We start with a nanobody modelled against a heme NO-binding domain-containing protein from Pseudomonadota. It sits on a mostly helical surface, which it holds mainly through CDR1 and CDR3.

Here is the target: MKGIIFVELLHFMDEQLGEAGTEQVIDRAALSHDAAFTGVGNYPSQDAEALVTAGSELTGIETGALCEAFGRFLLLQFEKKYPHLLRHYHCARDLLDHVGSHIHEEVKAIHPGATPPDVTTEECEDGYRVVYRSHRHFAHIACGLIQQCLAFYGEDSQVEWEPGSTPQHASFVIRSSIFEENA

And here is the starting nanobody: QVQLVESGGGMVQPGGSLRLSCAASGFTFSYYYMSWVRRAPGKGPEWVSTISTNGGSTYYADSVKGRFTISRDNAKNTLYLQMNSLKPEDTALYYCARSLFPSPYSGGGDYWGQGTQVTVSS

Folding the sequences together gives this model.
């Protein structure tokens, strides 16, 4: 995994737990190194799982809920840094469609051996589906990103996990409104 | 220049009710989860309640479930806490906080208000 994700994860923990809370998370995670992540480095995805597990143990918050909150944080950080890019899209679906098509091309161009997550959108009754596929167990982060995306565009839509979803392979149904039947 | 300004605190007898308000400015209110956190005399901060961006999900500490109701009005940039069946142990300084998740680890949240005092005594 790219070091920038770990830098943002520790930043998220600093903001939400304070510096002392983050130090306790690092101590509990028992990483094989000193957690001196750099944005340009590459680190095992197991380090992210260890940090999230340690955060869960310290706070009593379930790992899924922490990952969803981190996903919301990531989009907030992206909006602060690149607000003009988000304002280019008219709705959450347009952004989610673009992310799916661009993440594979951009990651493979920079890191030819990389295996980025497969994120696709599909039509469904009364809305659309976002499908997350990866060898990484980060579907809850994807859920959080989707939730914040909806908040950014002011959409009242709900994000529902389809039955049979797993952290590696999840389907999220997004229904924009029951009242759209009359449009 | 994020600002959170709490109001509606006061003195009340056990079994009474209060409604707290928090006026938010300097950020896009609807992008954030919002929380109430309290500090009793001589104690550290204690998480009370959290509400999602659109109000679709609400979360409560066990000590206040069934008695307190969190709500928000995104059009007015205002967070609310309705407190019913108040007990002496609810006596605290109540803070509005901007957050990303419900956290019993009460050091969470990146911005806090000044607090409003709630005193429950006979």
């Amino acid at each position: 995994m790219k070091g920038i994700i770990f830098v943002e994860l520790l930043h998220f923990m600093d903001e939400q737990l304070g510096e002392a809370g983050t130090e306790q998370v690092i101590d509990r995670a028992a990483l094989s190194h000193d957690a001196a992540f750099t944005g340009v480095g590459n680190y095992p995805s197991q380090d992210a799982e260890a940090l999230v597990t340690a955060g869960s143990e310290l706070t009593g918050i379930e790992t899924g809920a922490l990952c969803e909150a981190f996903g919301r944080f990531l989009l907030l950080q992206f909006e602060k840094k690149y607000p003009h890019l988000l304002r280019h899209y008219h709705c959450a679906r347009d952004l989610l469609d673009h992310v799916g098509s661009h993440i594979h091309e951009e990651v493979k161009a920079i890191h030819p051996g990389a295996t980025p997550p497969d994120v696709t959108t599909e039509e469904c009754e009364d809305g659309y589906r976002v499908v997350y596929r990866s060898h990484r167990h980060f579907a809850h982060i994807a859920c959080g990103l989707i939730q914040q995306c909806l908040a950014f565009y002011g959409e009242d839509s709900q994000v529902e996990w389809e039955p049979g979803s797993t952290p590696q392979h999840a389907s999220f149904v997004i229904r924009s409104s029951i009242f759209e039947e009359n449009a | 220049q994020v600002q959170l300004v709490e109001s509606g605190g006061g003195m009340v007898q056990p079994g009474g009710s209060l409604r707290l308000s928090c006026a938010a400015s300097g950020f896009t209110f609807s992008y954030y989860y919002m929380s109430w956190v309290r500090r009793a005399p001589g104690k550290g901060p204690e998480w009370v309640s959290t509400i999602s961006t659109n109000g679709g999900s609400t979360y409560y500490a066990d000590s206040v479930k069934g008695r307190f109701t969190i709500s928000r009005d995104n059009a007015k940039n205002t967070l609310y806490l309705q407190m019913n069946s108040l007990k002496p142990e609810d006596t605290a300084l109540y803070y509005c906080a901007r957050s990303l998740f419900p956290s019993p680890y009460s050091g969470g949240g990146d911005y806090w208000g000044q607090g409003t005092q709630v005193t429950v005594s006979s």

In CDR3, L100 and F101 lie against a largely hydrophobic patch around target F12, with Y105 nearby on target L17 and T59. In CDR1, Y31 and Y32 meet target L76, and Y33 hydrogen-bonds to target R72. CDR2 adds T53, against target A151. Every structure and change in binding here is computed rather than measured. We compare each variant with the baseline, the best design so far.

We begin with L100N. The leucine rests against target F12, Q16 and F73, with a backbone hydrogen bond to target R72. Predicted binding is far weaker. The model finds no reliable placement for the variant, perhaps because asparagine is both short and polar, a poor match for those aromatic rings.

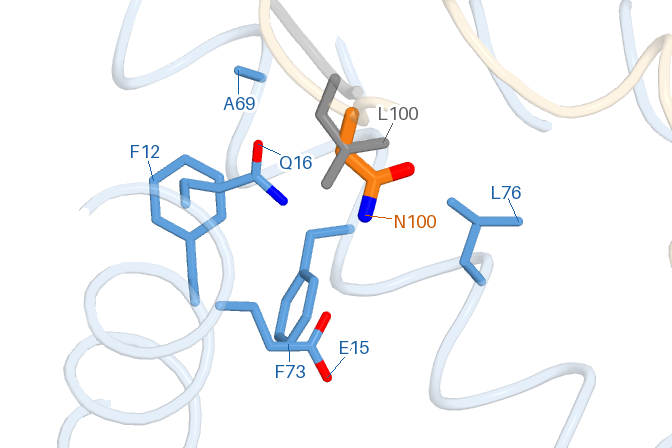
L100N is overlaid on the earlier pose near target F12, Q16 and F73, with the old side chain gray, the new one orange and target residues blue. Each close-up shows one of several predicted models, with close polar atoms joined by dashes; a bond that most other predictions lack is treated as absent in the text.

S103L replaces a CDR3 serine that only grazes target I61. This variant ranks far lower and has no dependable pose. So faint a contact does not explain the loss, though the loop may need a small or polar residue here.

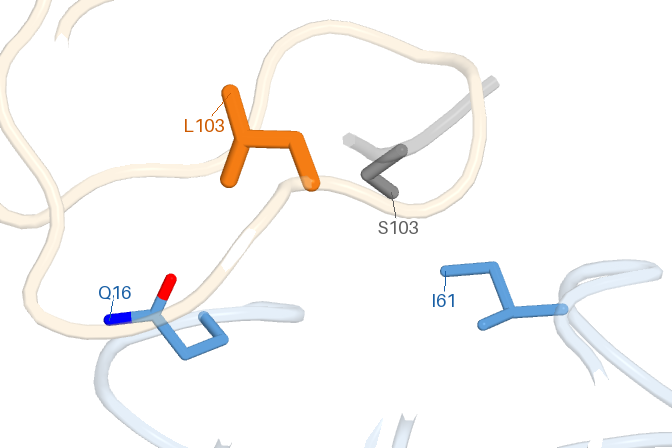
S103L is laid onto the earlier pose beside target Q16 and I61.

Over in CDR1, Y31L changes a tyrosine that lies against target L76, A151 and F152 and makes a backbone hydrogen bond to target Q148. The predicted effect is strongly negative, and the binding mode becomes uncertain. Leucine is hydrophobic too, so its shape may be the difficulty.

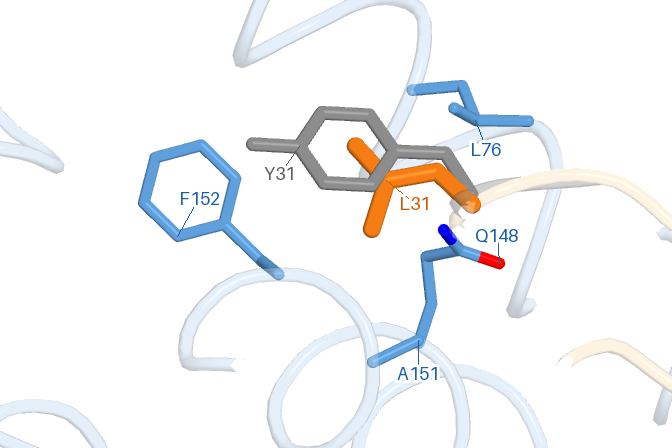
Y31L is superimposed on the earlier pose with target L76, Q148, A151 and F152.

S99T adds a methyl group to a CDR3 serine that has no consistent contact with the target. The substitution is expected to enhance affinity, and it joins the baseline. The threonine itself only brushes target Q16, but binder L100 now reaches target L76, F101 reaches target L17, and N54 hydrogen-bonds to the backbone of target E155. The branched side chain may help by settling the loop.

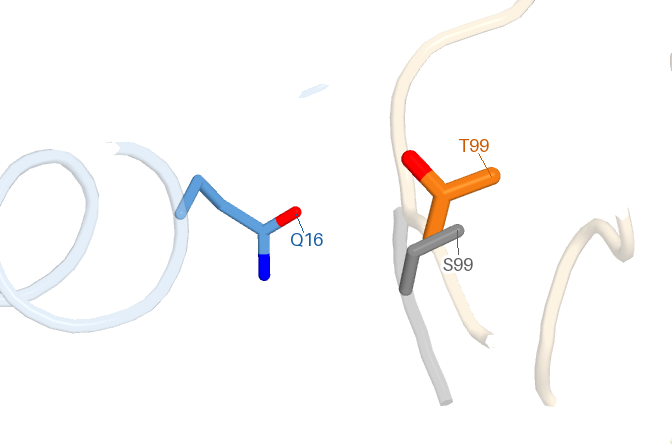
S99T is shown beside target Q16.

D110K reverses the charge of a CDR3 aspartate that sits close to another acid, target E15. Predicted binding is stronger, so we carry K110 forward with T99. The lysine lies against target E15, their backbones hydrogen-bond, and T99 gains a hydrogen bond to target Q16. The binder's N54 bond is lost, as is a contact between Y105 and target I61. Relief of charge repulsion probably outweighs those losses.

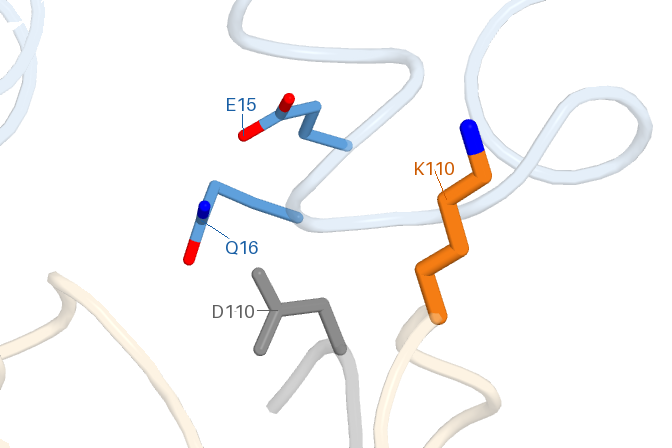
D110K appears with target E15 and Q16.

Now consider Y105L, which removes the ring resting on target L17 and T59. This variant is expected to be a weaker binder. Leucine only skims target Q16 and I61, and presumably lacks the reach to cover the tyrosine's patch.

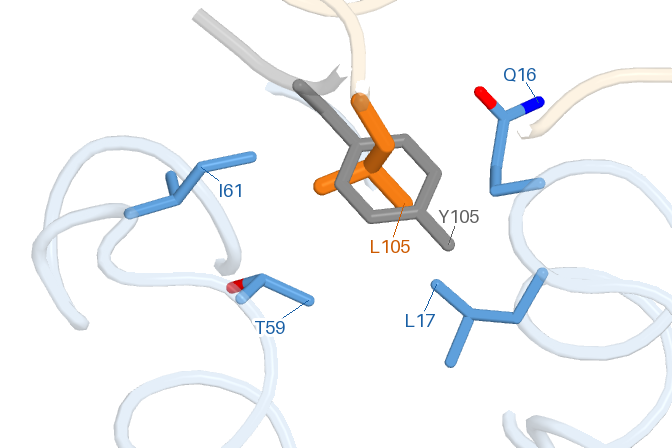
Y105L is shown among target Q16, L17, T59 and I61.

T99E+F101L alters both the threonine bonded to target Q16 and the phenylalanine touching target F12, Q16, L17, I61, L66 and A69. The pair ranks lower. Glutamate loses the hydrogen bond, while leucine gives up target F12 and L17. Either loss could matter, and this variant cannot separate them.

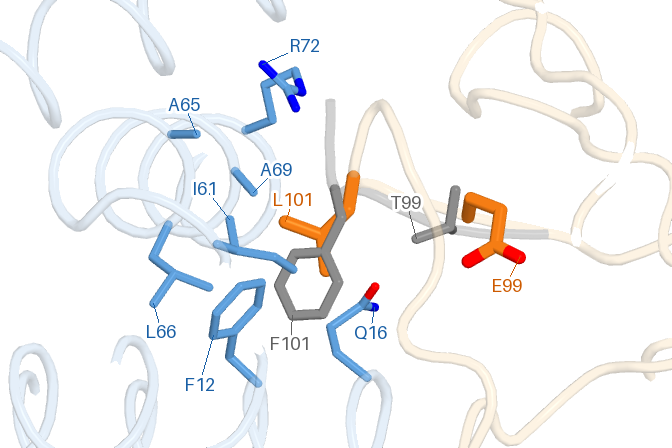
T99E+F101L is drawn with target residues including F12, Q16, I61 and L66.

In L100F+G108Y, the outgoing leucine contacts target F12, Q16, R72, F73 and L76, while the glycine lightly touches target Q16, L17 and G18. Predicted binding is about the same, and the baseline stays. F100 keeps the leucine's contacts and adds target A69, and Y108 leans on target L17. Extra contact evidently need not help, although the two effects might cancel.

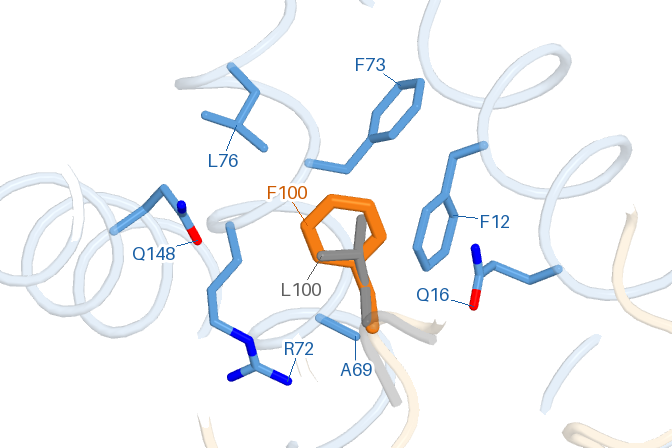
The L100F substitution is shown with target F12, A69, R72, F73 and L76.

L100Q puts an amide in place of that same leucine, which also has backbone hydrogen bonds to target Q16 and R72. The predicted effect is roughly neutral, so leucine stays. Glutamine keeps both bonds, though its packing shrinks to target F12 and Q16. Its extra length may preserve a fit that asparagine could not, but asparagine was tried on an earlier baseline.

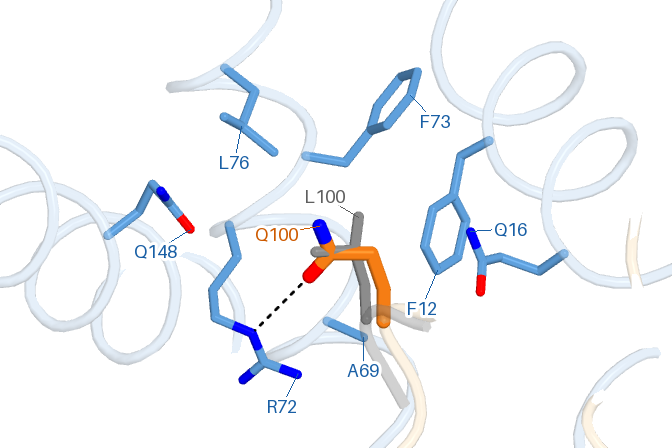
L100Q appears with target F12, Q16, R72 and F73.

Y31I+L100K changes both loops, replacing the tyrosine on target L76, A151 and F152 and the leucine beside target F12 and F73. The combination is expected to reduce affinity sharply, and no convincing complex emerges. A lysine in hydrophobic surroundings near target R72 is a plausible cause, but isoleucine may share the blame.

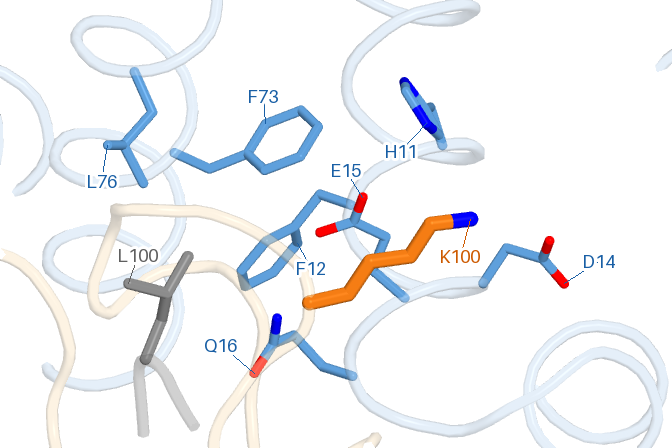
L100K is overlaid on the earlier pose near target F12, Q16, F73 and L76.

P104L exchanges a CDR3 proline that just brushes target T59. The variant ranks about level with the baseline and is not kept. Leucine finds no lasting contact, suggesting that this side chain contributes little to the interface.

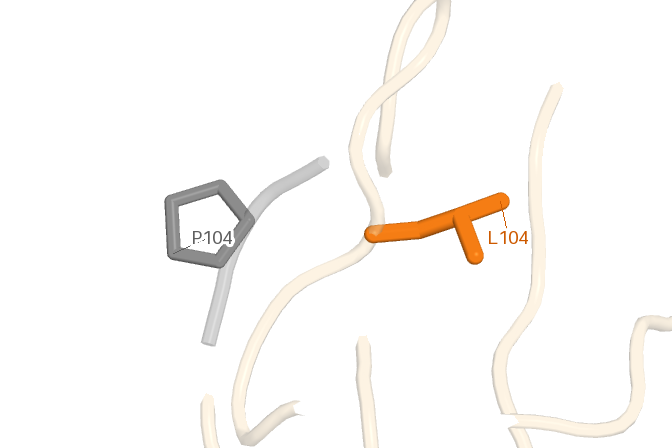
P104L is shown with the old binder laid onto the new pose and no target residue close enough to draw.

With L100R, we return to the leucine nestled against target F12, R72 and F73. Predicted binding is much weaker, with no trustworthy pose. A bulky positive group probably suits neither the aromatic rings nor the target's arginine, a reading consistent with the lysine variant.

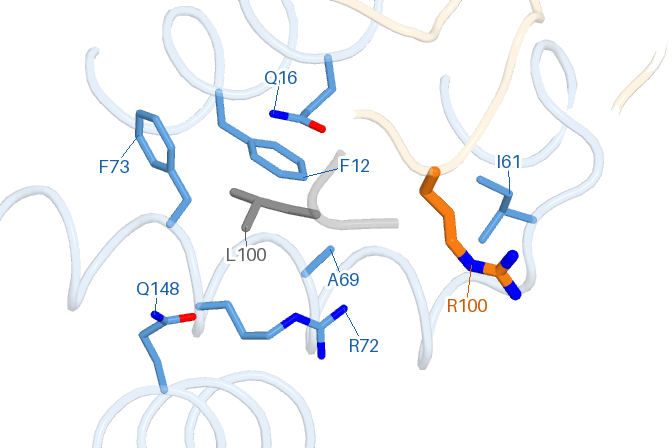
L100R is superimposed on the earlier pose near target F12, Q16, R72 and F73.

Y31V shrinks the tyrosine that spans target L76, A151 and F152. Expected affinity is essentially unchanged, and we keep tyrosine. Valine retains the contact with target A151 and the backbone bond to target Q148, while binder L100 slips off target F12. The ring therefore seems dispensable on this baseline. The contacts do not explain why leucine fared so differently in the starting design.

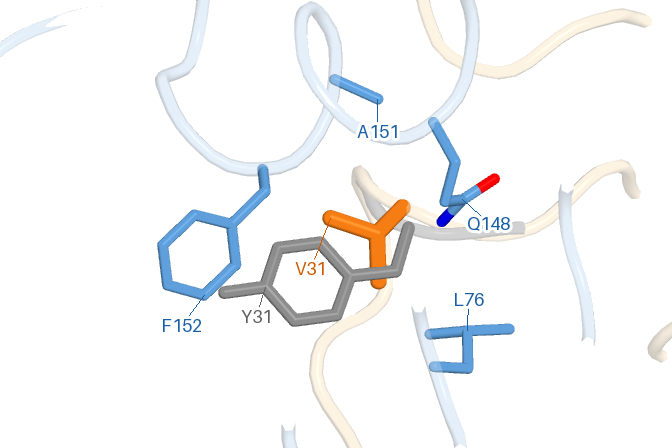
Y31V is drawn with target L76, Q148, A151 and F152.

Next door, Y32A strips away a ring that rests on target L76. This variant is expected to be a far weaker binder, and the model cannot place it with confidence. The tyrosine may support the neighbouring loops as well as touch the target.

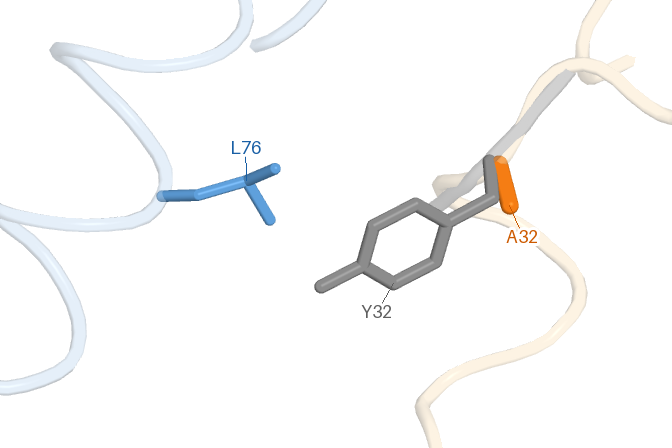
Y32A is laid onto the earlier pose beside target L76.

S30R+F101L changes a CDR1 serine that grazes target A151, along with the phenylalanine spread over target F12, Q16, L17, I61, L66 and A69. The predicted effect is positive, and both substitutions enter the baseline. Arginine hydrogen-bonds to the backbone of target A151 and F152. L101 keeps only target Q16 and I61, and L100 loses target F12. Arginine suits the exposed carbonyls at a helix end, which may offset the reduced packing, but neither substitution is tested alone.

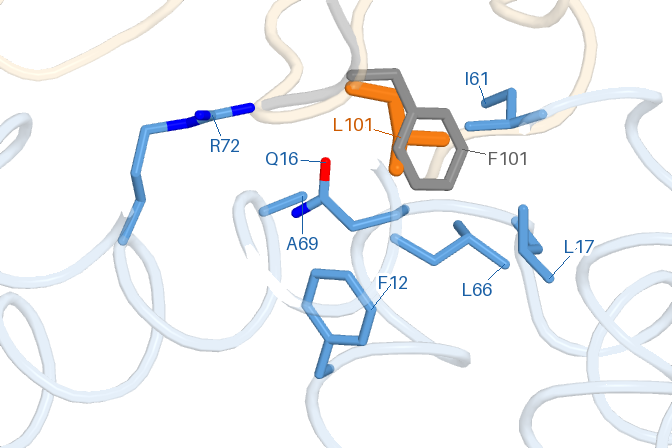
F101L is shown among target F12, Q16, L17, I61, L66 and A69.

G109H gives a side chain to a CDR3 glycine in glancing contact with target E15 through G18. Predicted binding hardly moves, so glycine remains. Histidine makes no persistent contact, and the backbone bonds from G108 to target G18 and from K110 to target E15 disappear. Why that costs so little is unclear from the contacts.

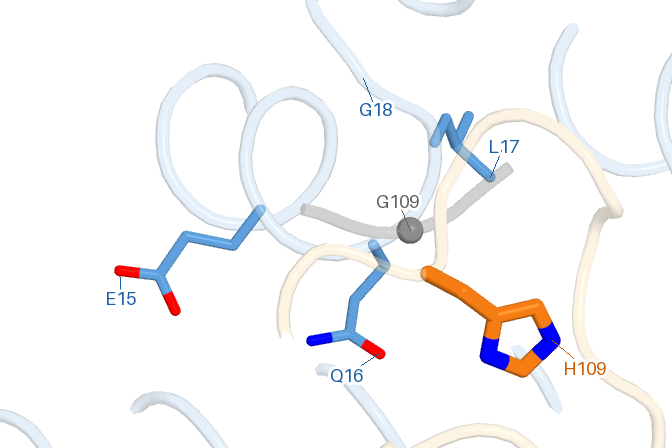
G109H appears beside target E15, Q16, L17 and G18.

The best design overall is thus S30R+S99T+F101L+D110K. It ranks far higher than the start, and its interface is predicted with confidence.

Here is its sequence: QVQLVESGGGMVQPGGSLRLSCAASGFTFRYYYMSWVRRAPGKGPEWVSTISTNGGSTYYADSVKGRFTISRDNAKNTLYLQMNSLKPEDTALYYCARTLLPSPYSGGGKYWGQGTQVTVSS

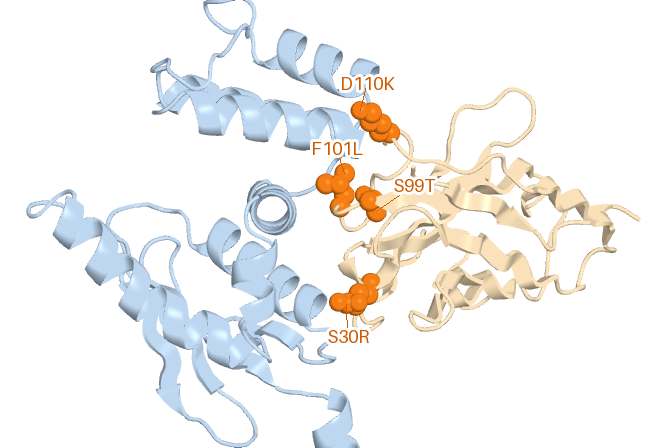
The final complex shows the target in pale blue and the binder in pale orange, with side chains that differ from the start as orange spheres.

So what does this target want from a binder? In CDR3, the predictions favor an uncharged residue at position 100, long enough to pack while keeping backbone bonds to target Q16 and R72. Leucine serves, and glutamine is tolerated. Around it they favor threonine at 99 to bond with target Q16, tyrosine at 105 over target L17 and T59, and lysine rather than aspartate at 110, beside target E15.

In CDR1, they favor tyrosine at 32 against target L76, and tyrosine or valine at 31 with its backbone bond to target Q148. Arginine at 30, reaching the target backbone, is favored together with leucine at 101. They argue against asparagine or positive charge at binder position 100, alanine at 32, and leucine at 31, 103 or 105.